Interviewer: The target is the Cupin 2 conserved barrel domain protein from Desulfovibrionaceae.

Target sequence: MAGERPYFIQRRTVVAETPRLRVAEMTLGPGEHVPLHKHSRASDVFYCLAGRLRLVAGQPGERDGEEAVLAPGESFSVAAGRPHMAVNDGADTCRYLLVQHGETIDYVPLGENEEA

Starting minibinder: KKVKRLVIRIPKDRDINPNAPIEVEETNYDEDPPLTEEEERRLKKNGHVLKSGDETVKEFLSTSKEYETKDGEIVPGFILYIFVEEEDEDQ

Predicted starting complex, target first:
């Protein structure tokens, strides 16, 4: 239970959860991030609620990656298996809704720490 | 065929008060729930279609200005509609 979060962020609140769907409200303080990772059998939808959220998606070493910066009310989708990270590089707290759906909802870290 | 509908109401007060409640309403249907023409229009404008394997999840994303609570009060915030198609048990 303690330490079950694979990354450090200000707050994570699970809003709804079924075997195939998880909805959580994520709160990132300035400079916080969810490191590069993927979900083997689940897709993510990011929906910004407050502040700004930077999303970077793409496989390691791939130059055709996607990047988006979300303002409140904007969203970004990441397909199952696609590496991505979420960053609050702004000065204010960022809140967003994370909607995950798939056969199973796992977390596969691909973080830059492991490459170093 | 079964469909689960989630209505999630997130008040803007949560910008400064993390204890302001998030309201979640869950309803299960034996078939696709009926959508009004307005609801379909909102889905096409602001919605997302989630694709994973053999299923599609629809969601409606309202504007970030305000929504009506269960008690009829209009408050600043977000309302989301999420429909999840569940696998038929007789397969």
């Amino acid at each position: 239970m303690a330490g079950e979060r694979p990354y450090f962020i200000q707050r994570r609140t699970v809003v709804a959860e079924t075997p195939r769907l998880r909805v959580a409200e994520m709160t990132l303080g300035p400079g916080e991030h969810v490191p590069l990772h993927k979900h083997s059998r689940a897709s993510d939808v990011f929906y910004c609620l407050a502040g700004r959220l930077r999303l970077v998606a793409g496989q390691p070493g791939e130059r055709d990656g996607e990047e988006a910066v979300l303002a409140p009310g904007e969203s970004f989708s990441v397909a199952a298996g696609r590496p991505h990270m979420a960053v609050n590089d702004g000065a204010d707290t960022c809140r967003y809704l994370l909607v995950q759906h798939g056969e199973t909802i796992d977390y596969v870290p691909l973080g830059e720490n492991e490459e170093a | 065929k079964k469909v689960k509908r989630l209505v999630i109401r997130i008040p803007k007060d949560r910008d400064i008060n993390p204890n302001a409640p998030i309201e979640v309403e869950e309803t299960n249907y034996d078939e696709d729930p009926p959508l009004t023409e307005e609801e379909e229009r909102r889905l096409k404008k602001n919605g997302h279609v989630l694709k994973s394997g053999d299923e599609t999840v629809k969601e409606f994303l309202s504007t970030s200005k305000e929504y009506e609570t269960k008690d009829g009060e209009i408050v600043p915030g977000f309302i989301l509609y999420i429909f999840v198609e569940e696998e038929d048990e007789d397969q």

Designer: All structures and binding effects here come from computation, not measurement.

Interviewer: The first variant of the binder is R14Y/H48L/F78L. What do the old residues touch?

Designer: Helix residue R14 forms a salt bridge with target E25, near the like-charged target R95. On the strands, F78 rests against target Y47 and L49, while H48 has no lasting partner. The variant comes out far behind in the prediction, with no reliable binding pose. Losing the charge pair or the aromatic ring could each contribute.

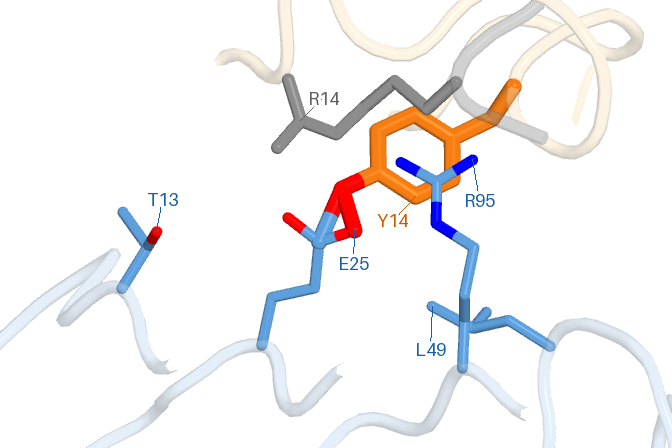
Binder R14Y beside target E25 and R95, with the old side chain gray, the new one orange and target residues blue. Here and below, any dashes link polar atoms that lie close in one sampled model; some don't hold up in repeat predictions, and the text doesn't count them.

Interviewer: What about K4R/V75K, both on strands?

Designer: K4 lies against target T18, and V75 makes no consistent contact. This pair comes out far ahead in the prediction and becomes the current lead. R4 only grazes target T18 and L21, and K75 finds no partner, so their own contacts don't explain the gain. The pose shifts, though: binder H48 reaches target F76, and binder S52 meets target R20 and G102.

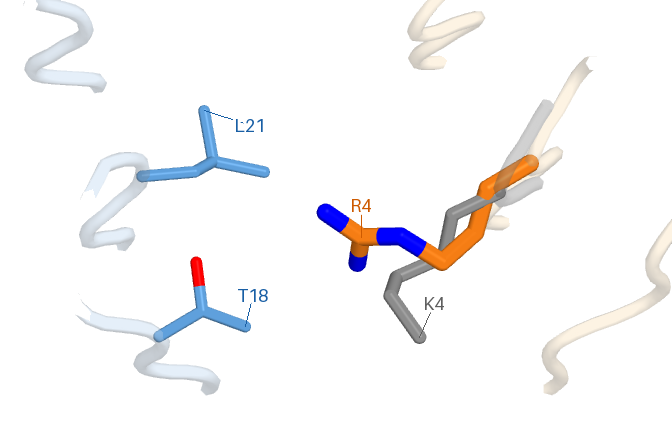
Binder K4R with target T18 and L21.

Interviewer: And I10V/R14W/F60L?

Designer: Strand residue I10 contacts target L97, R14 pairs with target E25, and F60 brushes target Y47. The prediction puts this far behind the current lead, without a dependable pose. Valine shortens a hydrophobic contact and tryptophan cannot form a salt bridge, so either might matter.

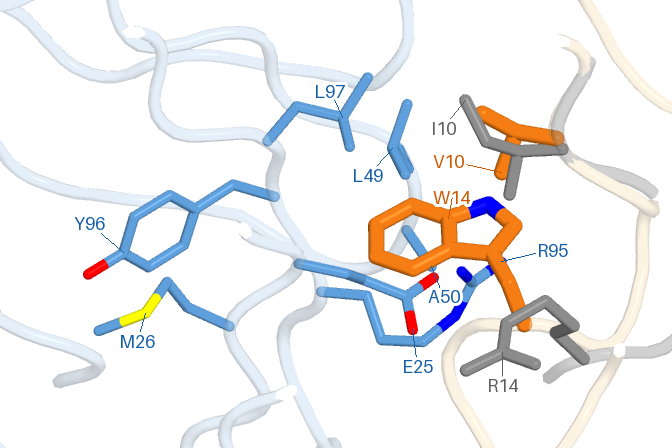
Binder R14W and I10V, overlaid on the lead's pose, near target E25, R95 and L97.

Interviewer: What happens with D32V/E59M?

Designer: Loop residue D32 has no regular partner. E59, on a strand, lies across target V45, Y47 and V99 and hydrogen-bonds to that tyrosine. The result is about level, so the current lead stays. V32 remains uninvolved, while M59 covers the same patch without the hydrogen bond. A better match to nonpolar surface may offset that loss.

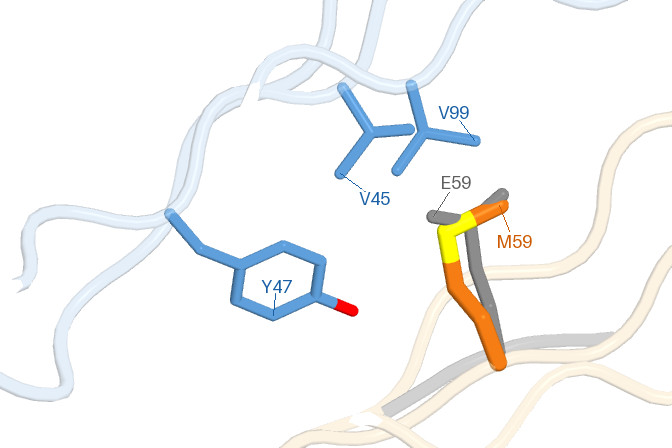
Binder E59M against target V45, Y47 and V99.

Interviewer: Next is E55T/T63V/V84A.

Designer: Strand residue E55 makes a salt bridge to target R20 and a hydrogen bond to target H101. V84 skims target L21, and loop residue T63 has no stable contact. Together they come out far behind in the prediction. T55 keeps the hydrogen bond but loses the arginine, A84 still skims the leucine, and V63 meets target G73. Binder E87 picks up target R20, but binder S52 and E59 lose hydrogen bonds, suggesting a wider disturbance.

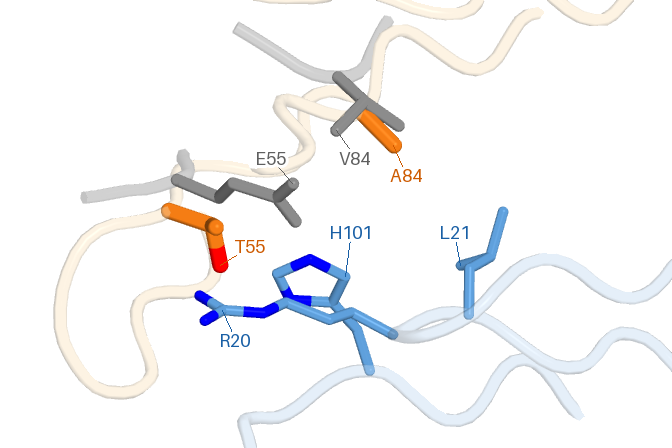
Binder E55T and V84A near target R20, L21 and H101.

Interviewer: How does R4Y/R14V/N46D fare?

Designer: R4 lightly touches target T18 and L21, helix residue N46 grazes target S75, and R14 bridges to target E25. It falls far behind in the prediction, and no convincing pose emerges. The missing salt bridge is again a suspect, though not the only one.

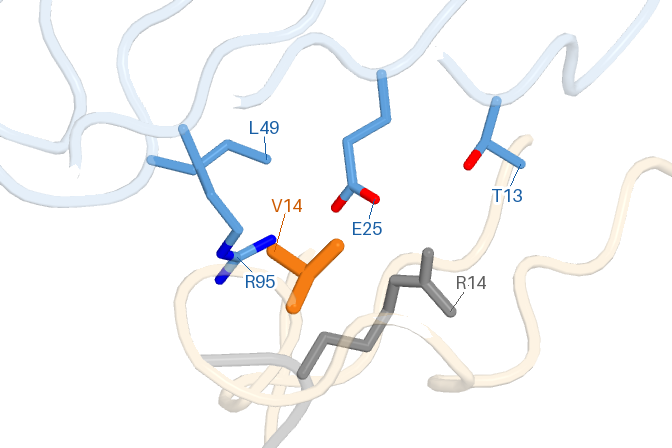
Binder R14V, overlaid on the lead's pose, near target E25 and R95.

Interviewer: What of R14K/S52E/F60L?

Designer: R14 pairs with target E25, and F60 brushes target Y47. Strand residue S52 sits against target G102, with backbone-mediated hydrogen bonds to target R20 and E103. Here the prediction comes out far behind, with the pose uncertain. Lysine preserves the charge, but may not reproduce arginine's geometry, or glutamate may be too large for serine's place.

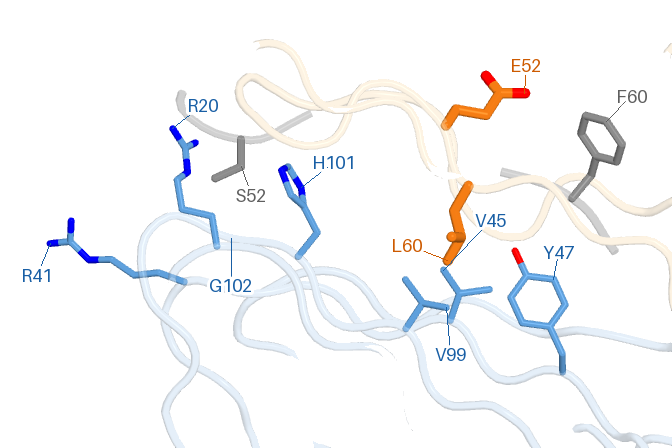
Binder S52E and F60L, overlaid on the lead's pose, near target R20, Y47 and G102.

Interviewer: Then K12V/S52N/E59D?

Designer: Helix residue K12 just reaches target R95. S52 holds target R20, G102 and E103, and E59 spans target V45, Y47 and V99. This variant lands far behind in the prediction. V12 keeps the faint contact, but N52 and D59 both disengage. Aspartate is probably too short to cover the patch, and asparagine may not fit where serine does.

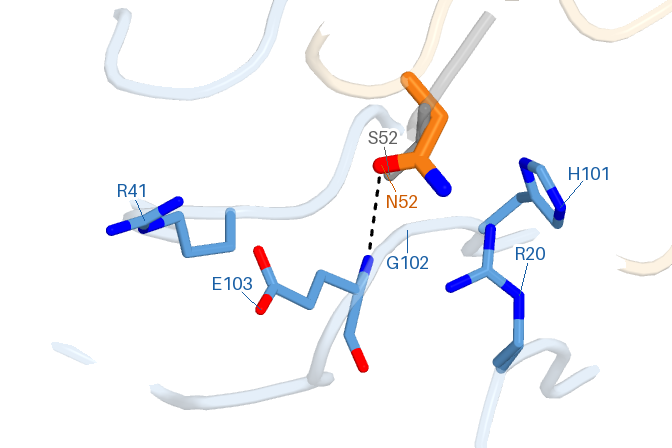
Binder S52N near target R20, G102 and E103.

Interviewer: And E73V/F78H, on the same strand?

Designer: E73 has no lasting contact, while F78 sits against target L49, P72 and G73. The pair comes out far behind in the prediction and yields no trustworthy pose. A more polar ring plausibly suits that nonpolar spot poorly, although E73V could contribute.

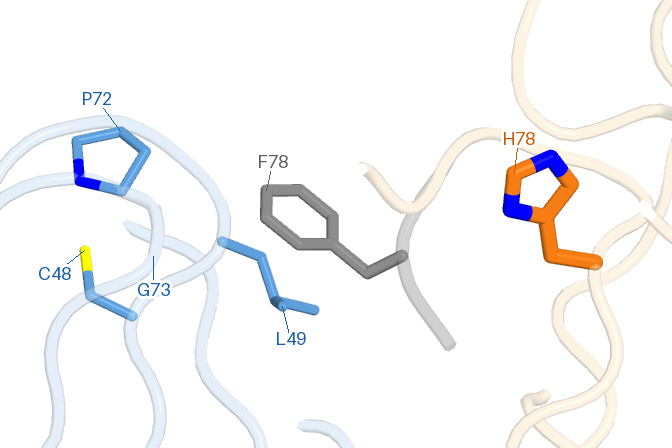
Binder F78H, overlaid on the lead's pose, near target L49, P72 and G73.

Interviewer: What does L6Y/E59M/K65V do?

Designer: All are strand positions. L6 grazes target L21, E59 lies over target V45, Y47 and V99, and K65 has no consistent partner. The variant comes out ahead in the prediction and becomes the current lead. Y6 settles against target A16 and L21, M59 keeps the patch covered, and V65 stays uninvolved. Binder V24 also reaches target V15. The larger ring may fill space that leucine leaves open, but no variant tests it alone.

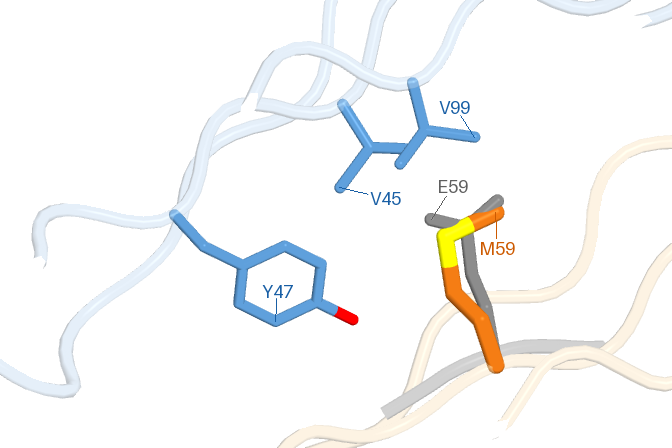
Binder E59M over target V45, Y47 and V99.

Interviewer: How about E55M/M59F?

Designer: E55 bonds to target R20 and H101, and M59 covers target V45, Y47 and V99. The prediction is roughly unchanged, and neither replacement is kept. F59 covers the same residues. M55 gives up the salt bridge but lies along both former partners, with a backbone hydrogen bond to the histidine. Length may partly substitute for charge here.

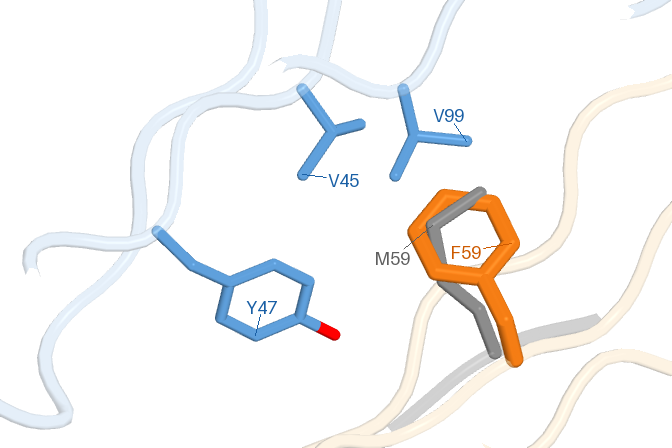
Binder M59F against target V45, Y47 and V99.

Interviewer: And Y6F/M59I/L80I?

Designer: Y6 contacts target A16 and L21, M59 the patch around target Y47, and strand residue L80 target Y47 and L97. These come out behind in the prediction. F6 adds target T18 and I59 keeps its partners, but I80 loses the tyrosine, and binder I8 loses target V23. Isoleucine branches nearer the backbone, which may spoil the fit.

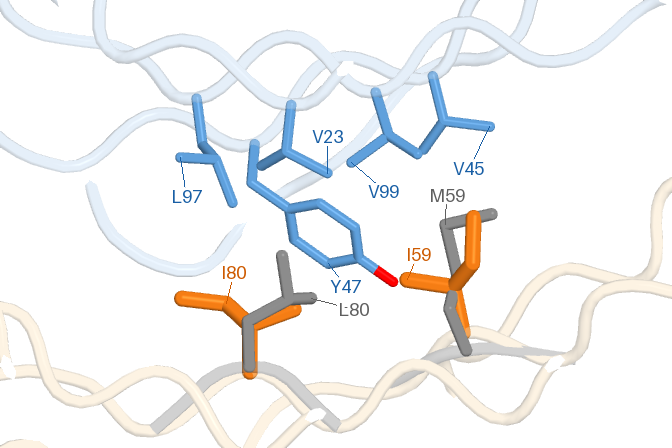
Binder M59I and L80I near target V45, Y47, L97 and V99.

Interviewer: What follows from R14M/E55L?

Designer: R14 makes a salt bridge with target E25, and E55 with target R20. The prediction places the variant behind the current lead. M14 leans on target R95 instead, while L55 rests against target R20 and H101 with no polar bond. Binder D15 also loses its bridge to target R95. Nonpolar contact apparently fails to repay the lost charge pairs.

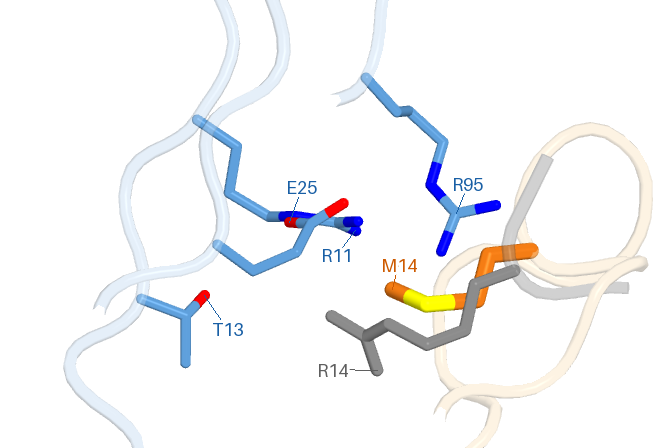
Binder R14M near target R11, E25 and R95.

Interviewer: And I10N/D15E/P18R?

Designer: I10 touches target L97, helix residue D15 pairs with target R95, and loop residue P18 rests on target R11. This set comes out far behind in the prediction. N10 and E15 lose their contacts, though R18 makes a backbone hydrogen bond to target R11. Asparagine is likely a poor neighbor for leucine, and the longer acid may misplace its charge.

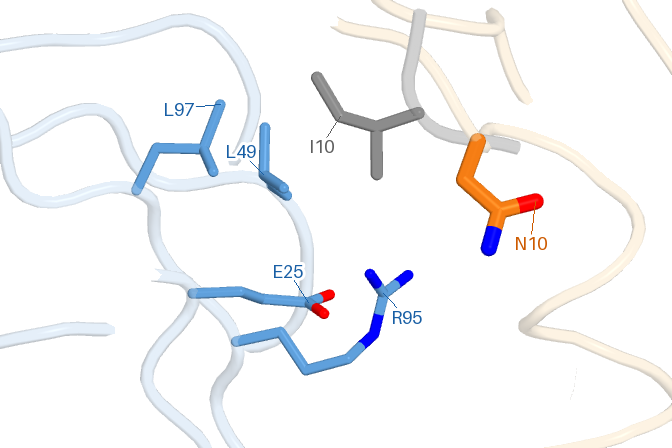
Binder I10N near target L49 and L97.

Interviewer: What about N19I/V24G?

Designer: Loop residue N19 skims target R11, and strand residue V24 contacts target V15. In the prediction, the pair ends up far behind. Neither new residue engages, and binder R14 loses its bridge to target E25. Glycine removes a side chain and may loosen the strand, perhaps unsettling nearby contacts.

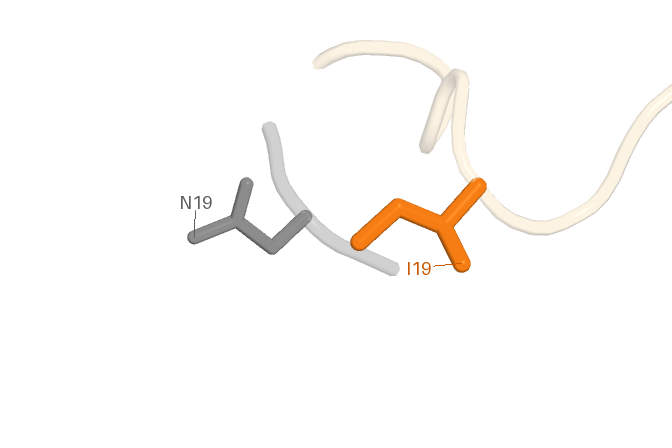
Binder N19I, with the old binder overlaid on the new pose and no target residue close enough to draw.

Interviewer: And K12Q/N19M/F78M?

Designer: K12 grazes target R95, N19 grazes target R11, and F78 lies against target L49. The prediction comes out about even, so the current lead stands. Q12 keeps its light touch, M19 has no steady partner, and M78 still meets the leucine. An aromatic ring therefore seems optional at 78.

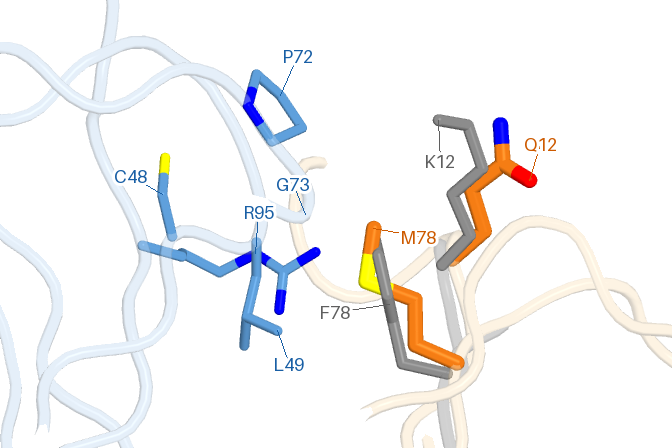
Binder F78M and K12Q near target L49 and R95.

Interviewer: Which design is best overall?

Designer: The one carrying K4R/L6Y/E59M/K65V/V75K. It comes out far ahead of the start in the prediction, with a confidently modelled interface.

Final sequence: KKVRRYVIRIPKDRDINPNAPIEVEETNYDEDPPLTEEEERRLKKNGHVLKSGDETVKMFLSTSVEYETKDGEIKPGFILYIFVEEEDEDQ

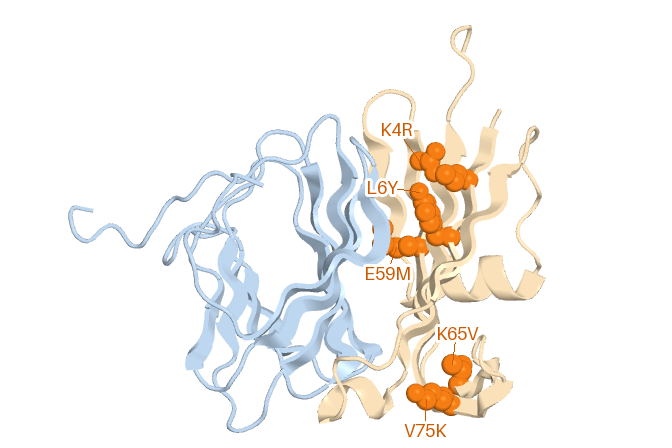
The final complex, with the target pale blue, the binder pale orange and side chains that differ from the start as orange spheres.

Interviewer: What does this target want from a binder?

Designer: The predictions favor hydrophobic side chains across its strands. Binder M59, L80 and I82 cover the patch of target V45, Y47, L97 and V99, helped by binder H48, L50 and L61. Binder Y6, I8, I10 and V24 extend the coverage over target A16, L21, V23, L97 and V15. Position 59 appears to need reach, and 78 accepts phenylalanine or methionine against target L49.

Around that core, they favor binder R14 pairing with target E25, binder D15 with target R95, and binder D54 and E55 with target R20, though methionine can serve at 55. A small serine at 52 suits the spot beside target G102.

Since replacements come in groups, individual blame is uncertain. Still, the predictions argue against replacing binder R14, enlarging S52, shortening the side chains at 24, 55 or 59, and putting polar residues at 10 or 78.